The starting design is a 63-residue, two-helix minibinder that lies against a DUF2254 family protein from the Bacteroidota/Chlorobiota group, shown here as what may be a single domain.

Target sequence: MKPETSTRTLEHSIHQMVEIAVRALSPGVNDPYTAISCIDNLTSTMCYLTTVKFPSKYRYNEDGDLRVIADALTYEGMLDAAFNQIRQFASGSPSVVIRLLEALITIHEFTHRPYYKRAVKIHAKMVLNMASDSFDEHNDFIDVKKRSQLIFGDGSDQ

Starting binder: NELLKELKEVFEEDLEELEEPKKRFSSGKGYSPSDYYYEEDIEIAIGVLEIMIKVLKKSLKNS

Predicted starting complex, target first:
Amino acid sequence: MKPETSTRTLEHSIHQMVEIAVRALSPGVNDPYTAISCIDNLTSTMCYLTTVKFPSKYRYNEDGDLRVIADALTYEGMLDAAFNQIRQFASGSPSVVIRLLEALITIHEFTHRPYYKRAVKIHAKMVLNMASDSFDEHNDFIDVKKRSQLIFGDGSDQ
Amino acid sequence: NELLKELKEVFEEDLEELEEPKKRFSSGKGYSPSDYYYEEDIEIAIGVLEIMIKVLKKSLKNS
Repeated sequence: MKPETSTRTLEHSIHQMVEIAVRALSPGVNDPYTAISCIDNLTSTMCYLTTVKFPSKYRYNEDGDLRVIADALTYEGMLDAAFNQIRQFASGSPSVVIRLLEALITIHEFTHRPYYKRAVKIHAKMVLNMASDSFDEHNDFIDVKKRSQLIFGDGSDQ
Repeated sequence: NELLKELKEVFEEDLEELEEPKKRFSSGKGYSPSDYYYEEDIEIAIGVLEIMIKVLKKSLKNS
């Protein structure tokens, strides 16, 4: 029996992409190219989702009667689904960490809603915190880190 | 890239499967309290699948 099309289908698609990325980063595979391809796809997806109006948790039939109070889809939840696990598995791969930070910078540039920008900033901080001691000598990481700081403003506390 | 090709095929099948729920929801028949997807939910899911498939095609073409 196939799952129905709903909030679960959207989350499922993201989870399947993430599973491929995480598998690519596992010690037995160590394929950062595949993980980067997944990150690029998730970046495009999250940019598309900035243009979407997420439906209300209150669901009505065609007559206007309330039918369901559903778990709400949120942009923050989709962002968490897309990047939390990849971040956790990326720590040993400079190219993946760099691409992950580039992804978040790109999404931030596309996002015009302050609430979404705040969610992206939180993820960028988590990547920077994870990477802060590991890649200090990487020129490409240094350049991307500098670019990410423009998201926070100079001397921004968060 | 073998995994990405398989994933694209899964997403293509998922996209085709969204046609049936879209018809049921649009017709207004067969609702139950556990059917919590509306036309907007289906359209968002279709949009995401289309983006993911499009980007996968590009990645596979470049590999």

All structures and binding changes here come from computational prediction, and none has been observed in an experiment.

On the binder's first helix, L3, L4, L7 and F11 rest against a patch formed by the target's S13, Q16, M17, I20 and T34. On the second, I44, V48, I51, M52, V55 and L56 run along the target's helices, from L10 and V52 to M17 and N41. Near the start of that helix, the binder's Y36, Y37, Y38 and E40 make further contacts, and its D41 forms a salt bridge with the target's R59.

Each mutant is compared with the parent sequence, meaning the best design up to that point. Mutations always refer to binder positions.

## Mutant 1: R24->F/E40->I

R24->F/E40->I is predicted to bind far more weakly. Position 24 has no stable contact with the target as either arginine or phenylalanine. The binder's E40 lies against the target's P55, whereas isoleucine loses that contact, and the binder adopts a different pose. Both mutations replace a charge with a hydrophobic group, and their effects cannot be separated. The starting design remains the parent sequence.

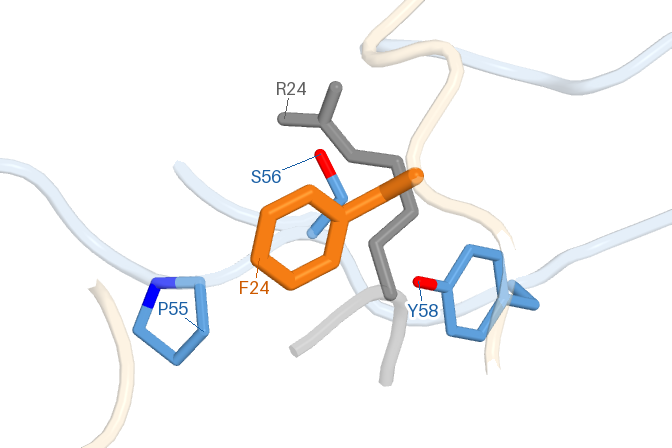
R24->F with the old binder overlaid on the new pose, showing the old side chain in gray, the new one in orange and target residues P55, S56 and Y58 in blue. Here and below, any dashes link polar atoms that lie close in one sampled model; only those that persist from model to model count as bonds in the text.

## Mutant 2: P21->K/V55->N

With P21->K/V55->N, predicted binding is improved. The binder's V55 only rests against the target's N41; asparagine keeps that contact and adds hydrogen bonds to the target's N41 and S44. An amide plausibly suits these polar neighbors better than valine's methyl groups do. At position 21, proline has no stable contact and lysine just grazes the target's T7, though removing a proline may also steady the helix. Either mutation could be responsible, and both enter the parent sequence.

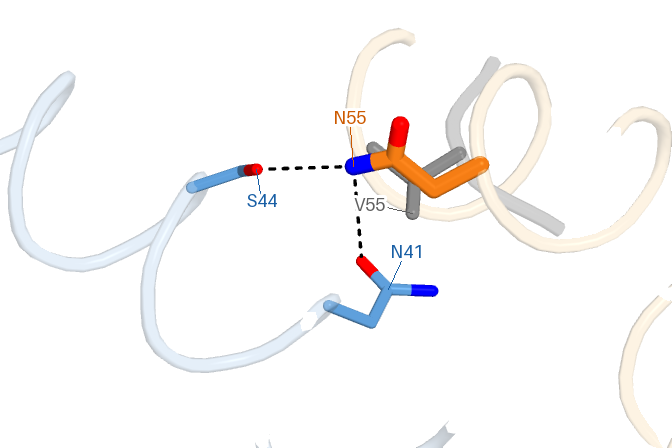
V55->N beside the target's N41 and S44.

## Mutant 3: L4->V/L56->Y

L4->V/L56->Y is expected to hurt severely. In the parent sequence, L4 meets the target's T34 and L56 meets its M17. One leucine shrinks to a β-branched residue, less favorable in a helix, while the other becomes a bulky ring. The mutant cannot be placed reliably on the target, so there are no new contacts to interpret. The pair is discarded.

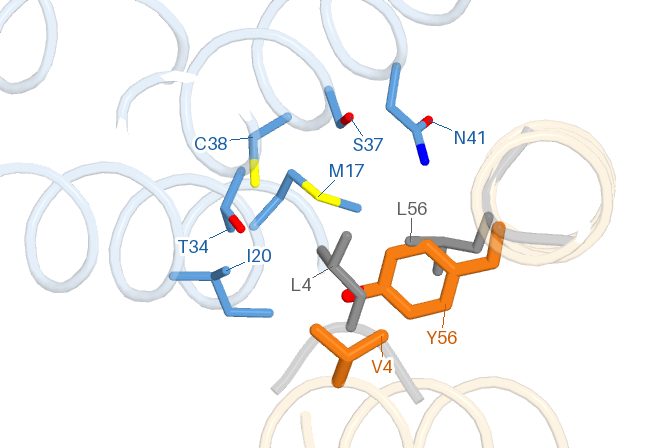
L4->V/L56->Y with the target's M17, I20, T34 and N41.

## Mutant 4: L3->D/V48->L

Predicted binding is essentially unchanged by L3->D/V48->L. Aspartate keeps leucine's contact with the target's I20 and adds a salt bridge to its R23. L48 touches the same target residues as valine: L10, T45, Y48 and L49. Elsewhere, contacts come and go, including a lost hydrogen bond from the binder's N55 to the target's S44. Gains and losses may cancel, and neither mutation is kept.

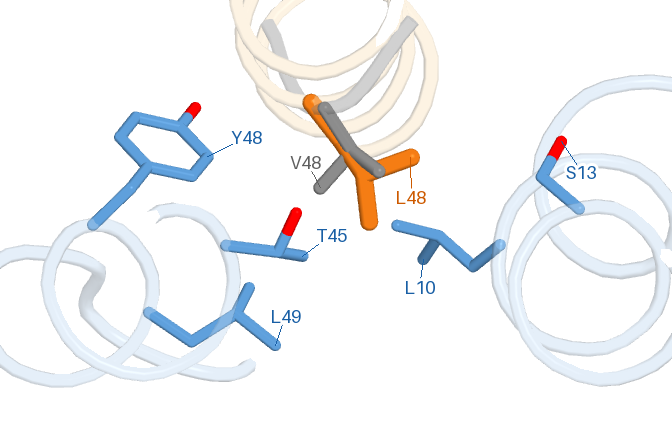
V48->L among the target's L10, T45, Y48 and L49.

## Mutant 5: L49->Y

L49->Y is expected neither to help nor to hurt. Leucine only brushes the target's S13, while tyrosine settles against it. A small polar serine offers a ring little surface to bury, which may be why the closer contact counts for so little. The parent sequence keeps leucine.

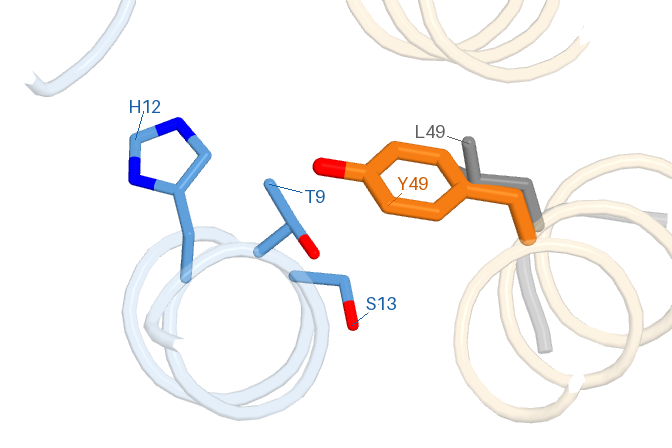
L49->Y near the target's T9, H12 and S13.

## Mutant 6: D41->W

D41->W is predicted to boost binding. Aspartate's salt bridge to the target's R59 disappears, and tryptophan instead nestles among the target's T7, L10, F54, P55, L73 and M78. These residues form a largely hydrophobic pocket, and burying an indole ring there is probably worth more than the ion pair, which must compete with water.

Other contacts adjust: the binder's N1 gains a hydrogen bond to the target's T34, and the binder's L4 shifts from T34 to the target's I20. Because this is a single mutation, the predicted gain belongs to W41, which joins K21 and N55 in the parent sequence.

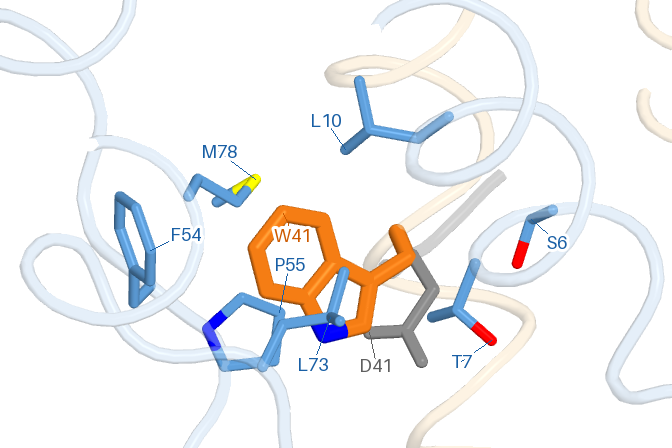
D41->W with the target's T7, L10, F54, P55, L73 and M78.

## Mutant 7: D14->A/Y36->E

D14->A/Y36->E leaves predicted binding about where it was. The binder's D14 sits against the target's T9, which the shorter alanine scarcely reaches. Position 36 only skims the target's R59 as either tyrosine or glutamate. Both positions appear peripheral, and the parent sequence stays as it is.

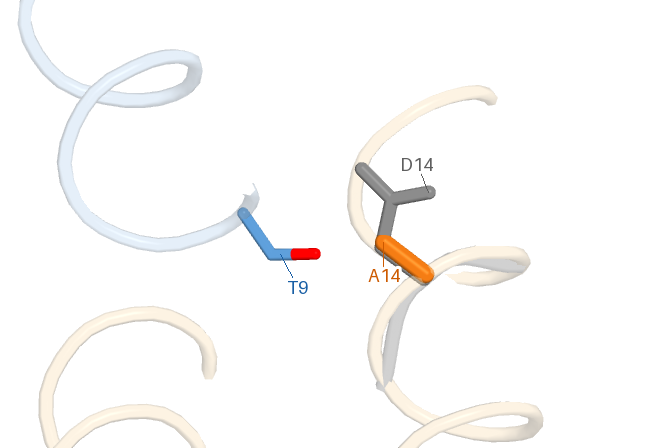
D14->A next to the target's T9.

## Mutant 8: L3->M

For L3->M, predicted binding is much the same. Leucine has only glancing contact with the target's I20 and R23, while the longer, flexible methionine lies against both. As with aspartate earlier, extra contact at this end of the helix brings no evident benefit, and the mutation is not adopted.

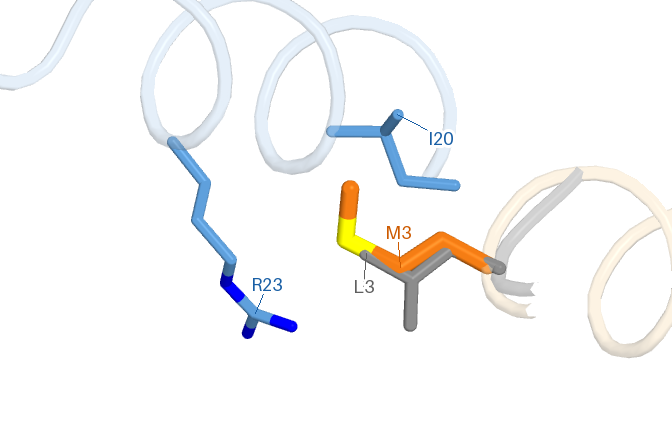
L3->M beside the target's I20 and R23.

## Mutant 9: F11->I/E17->I

F11->I/E17->I is predicted to bind about as tightly as the parent sequence. At position 11, isoleucine retains phenylalanine's contact with the target's S13 but loses its M17. At position 17, glutamate's contact with the target's M1 gives way to faint ones with T5 and T9. The binder's L3 and L4 pick up the target's T34, perhaps compensating. Neither mutation is carried forward.

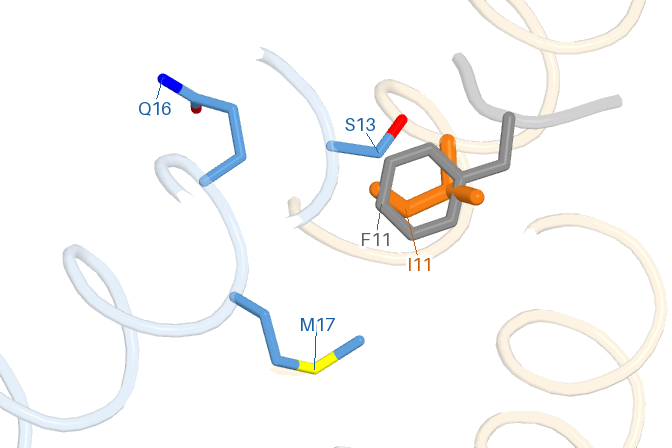
F11->I with the target's S13, Q16 and M17.

## Mutant 10: L4->F

L4->F makes no real difference to predicted binding. Leucine touches the target's I20, and phenylalanine extends this to T34, S37 and C38, while the binder's N1 loses its hydrogen bond to T34. There seems to be room for a ring here, but no net reward for it. Leucine stays.

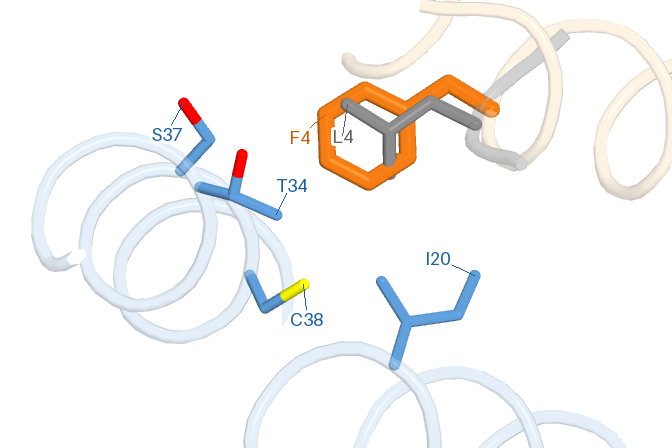
L4->F among the target's I20, T34, S37 and C38.

## Mutant 11: I44->F

I44->F is predicted to diminish binding. Isoleucine rests on the target's V52 and P55; phenylalanine also reaches L10, L49, F54 and L73, several of which already surround the binder's W41. Meanwhile the binder's F11, L18 and K21 lose contacts with the target's M17, S6 and M1, respectively. A second ring may crowd the pocket and displace the first helix, so touching more residues need not mean fitting better. The mutation is dropped.

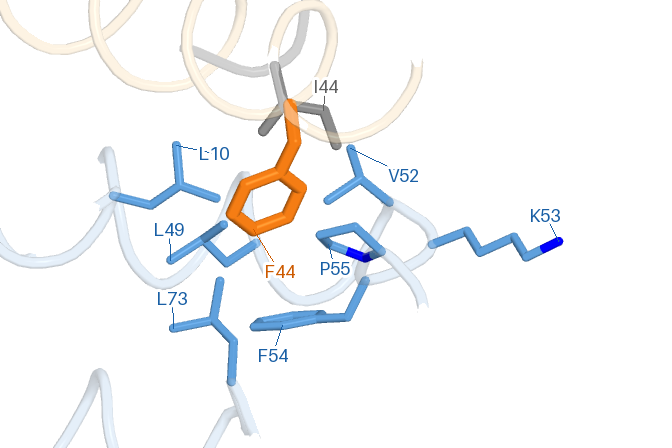
I44->F with the target's L10, L49, V52, F54, P55 and L73.

## Mutant 12: D35->E/I44->L

Predicted binding is reduced for D35->E/I44->L. The binder's D35 lies against the target's P3, but the longer glutamate finds no lasting contact. Leucine at position 44 keeps the target's V52 and gains L10 and L49, while losing P55. Both mutations preserve chemistry and alter shape, so fit may be the problem, although neither can be singled out. The parent sequence stands.

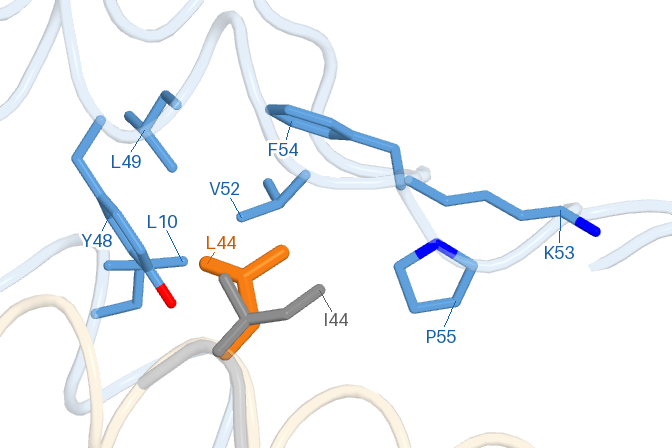
I44->L with the target's L10, L49, V52 and P55.

## Mutant 13: L3->I/Y37->F

L3->I/Y37->F is expected to hurt. Isoleucine at position 3 rests on the target's I20, which leucine only grazes. The binder's Y37 lies among the target's P55, S56, R59, I69 and A72 and hydrogen-bonds to the backbone of its L73. Phenylalanine keeps much of the packing but lacks the hydroxyl, and the bond is gone. Since position 3 has tolerated other residues, that loss is the likelier cause. Neither mutation is retained.

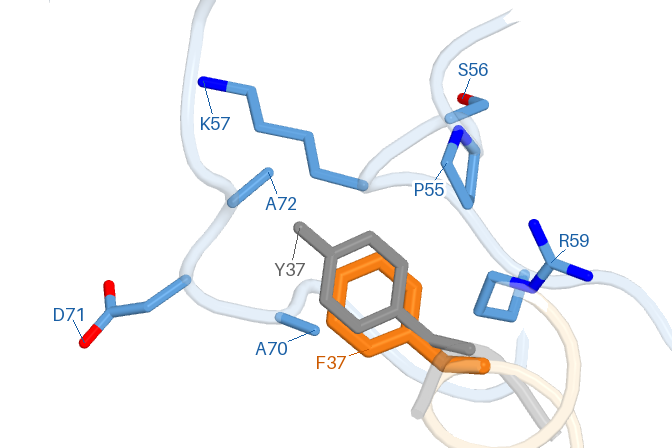
Y37->F with the target's P55, S56, R59, A70 and A72.

## Mutant 14: K21->R/L56->F

The K21->R/L56->F mutant is predicted to bind more weakly. Like lysine, arginine touches the target's M1 and P3 and hydrogen-bonds to the backbone of K2, and it adds a bond to the backbone of P3. F56 meets the target's M17 just as leucine does. These contacts do not explain the result, though this is the second unfavorable mutant with a ring at position 56. It is set aside.

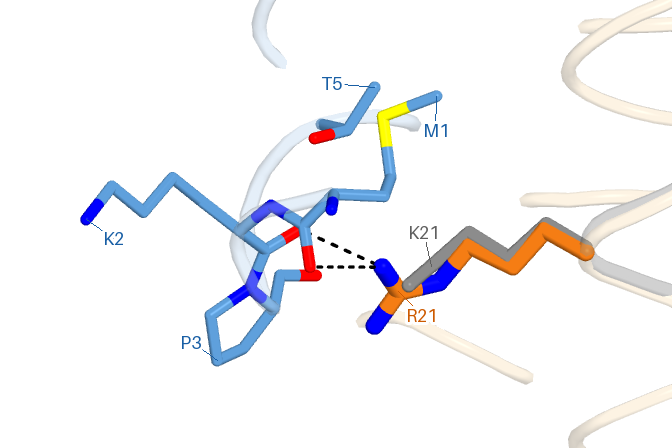
K21->R beside the target's M1, K2, P3 and T5.

## Mutant 15: K21->I/S59->D

With K21->I/S59->D, predicted binding is roughly unchanged. Isoleucine touches the target's M1 and T5, giving up lysine's contact with P3 and its hydrogen bond to the backbone of K2. Position 59 hardly reaches the target's S37 as serine or aspartate. Lysine's hydrogen bond therefore looks dispensable, but the parent sequence is kept.

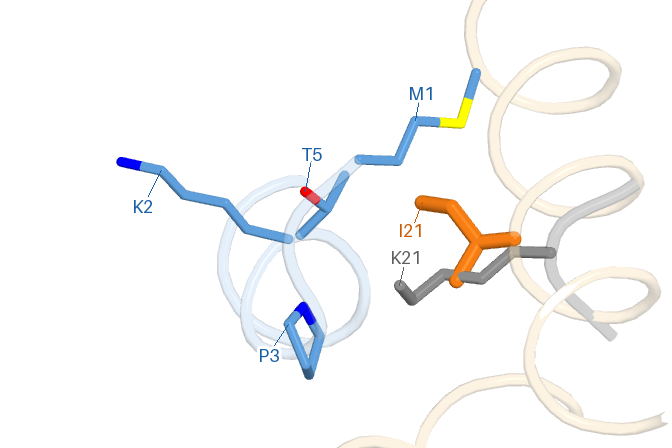
K21->I beside the target's M1, K2, P3 and T5.

## Mutant 16: Y36->E

Y36->E, now alone, is expected to have little effect. Both side chains make only marginal contact with the target's R59, and glutamate forms no salt bridge: a nearby opposite charge does not guarantee one. The result also suggests that D14->A was neutral in its earlier pairing with this mutation. Tyrosine remains.

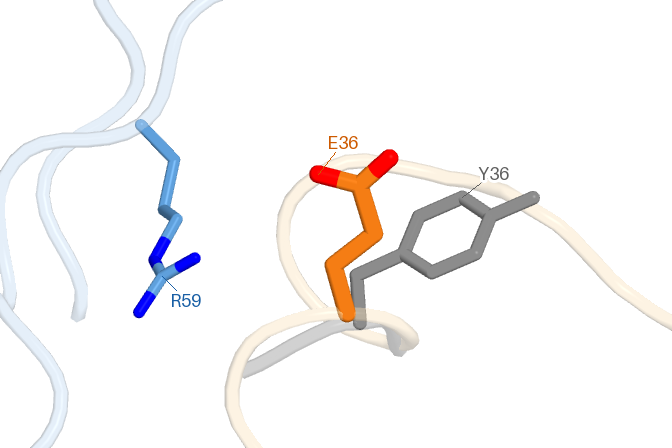
Y36->E near the target's R59.

## Mutant 17: D35->V

D35->V is predicted to diminish binding. Valine loses aspartate's contact with the target's P3, as glutamate did, and this time no second mutation complicates the reading. That contact may matter, or aspartate may help stabilize the start of the second helix, as it often does in proteins. The parent sequence keeps D35.

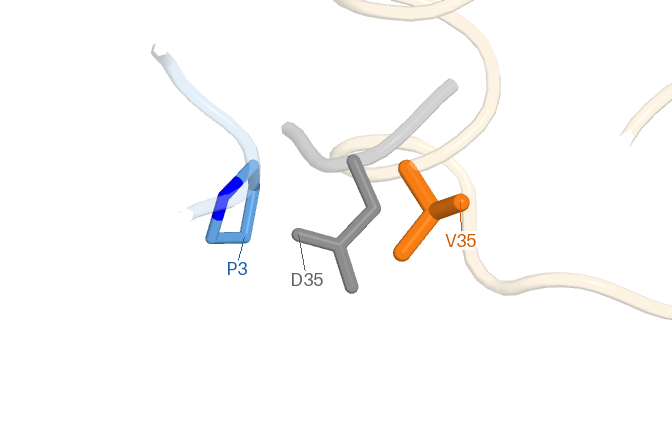
D35->V near the target's P3.

## Mutant 18: Y37->F/E40->V

Under Y37->F/E40->V, predicted binding is reduced. Phenylalanine again loses the hydrogen bond to the backbone of the target's L73, and retains only P55 and R59 as neighbors. Valine at position 40 still touches the target's P55 but cannot make glutamate's salt bridge to R59, and the binder's P33 also loses the target's R59 and N61. Removing both polar links probably loosens this region, though their shares are unknown. Both mutations are discarded.

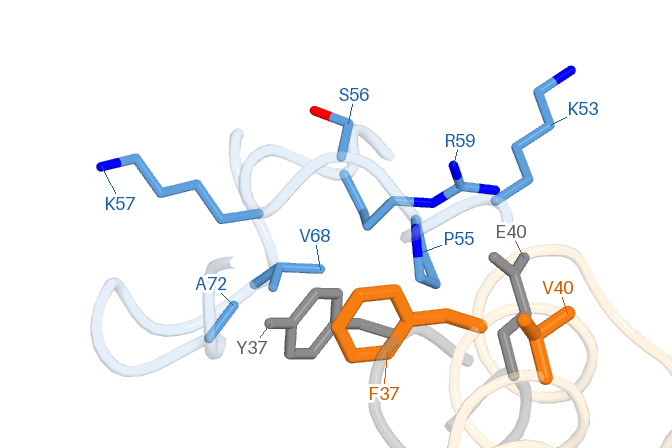
Y37->F/E40->V with the target's P55, S56, R59 and A72.

## Mutant 19: L4->I

L4->I leaves predicted binding essentially unchanged. Leucine sits against the target's I20, while isoleucine only brushes it. Together with the phenylalanine result, this suggests that position 4 accepts hydrophobic residues of varied shape. The mutation is not kept.

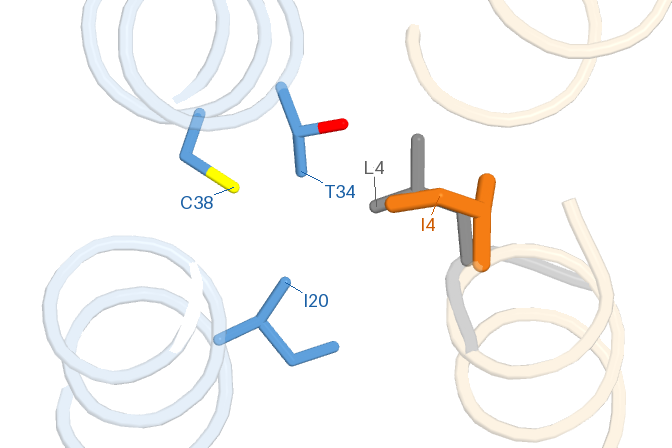
L4->I near the target's I20, T34 and C38.

## The final design

The best design overall is mutant 6, which carries P21->K/D41->W/V55->N. It is predicted to bind far more tightly than the starting design, and its interface is modelled with confidence.

Final binder: NELLKELKEVFEEDLEELEEKKKRFSSGKGYSPSDYYYEEWIEIAIGVLEIMIKNLKKSLKNS

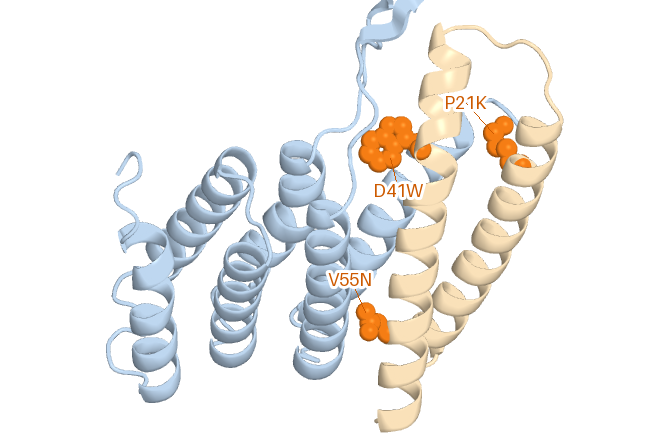
The whole final complex, with the target in pale blue, the binder in pale orange and side chains that differ from the start as orange spheres.

## What this target wants

The predictions favor a binder anchored by its second helix. The clearest preference is for tryptophan at binder position 41, in the pocket lined by the target's L10, F54, P55, L73 and M78. Beside it, isoleucine is favored at position 44. Aliphatic residues at 48, 51 and 56, with methionine at 52, continue the hydrophobic stripe, although 51 and 52 were never varied.

Polar groups are favored at specific places around this stripe. Aspartate at binder position 35 is preferred next to the target's P3. The evidence from paired mutations points to tyrosine at 37 for the target's L73 backbone, glutamate at 40 for its R59, and asparagine at 55 for its N41 and S44. Binder positions 3, 4, 11, 14, 17, 21, 36, 49 and 59 each tolerate some substitution, and extra contact at 3, 4 or 49 brings no predicted gain.

The predictions argue against a second ring at binder position 44 and against valine at 35. More tentatively, they disfavor removing the hydroxyl at 37, replacing the acid at 40 with a hydrophobic residue, or putting an aromatic residue at 56.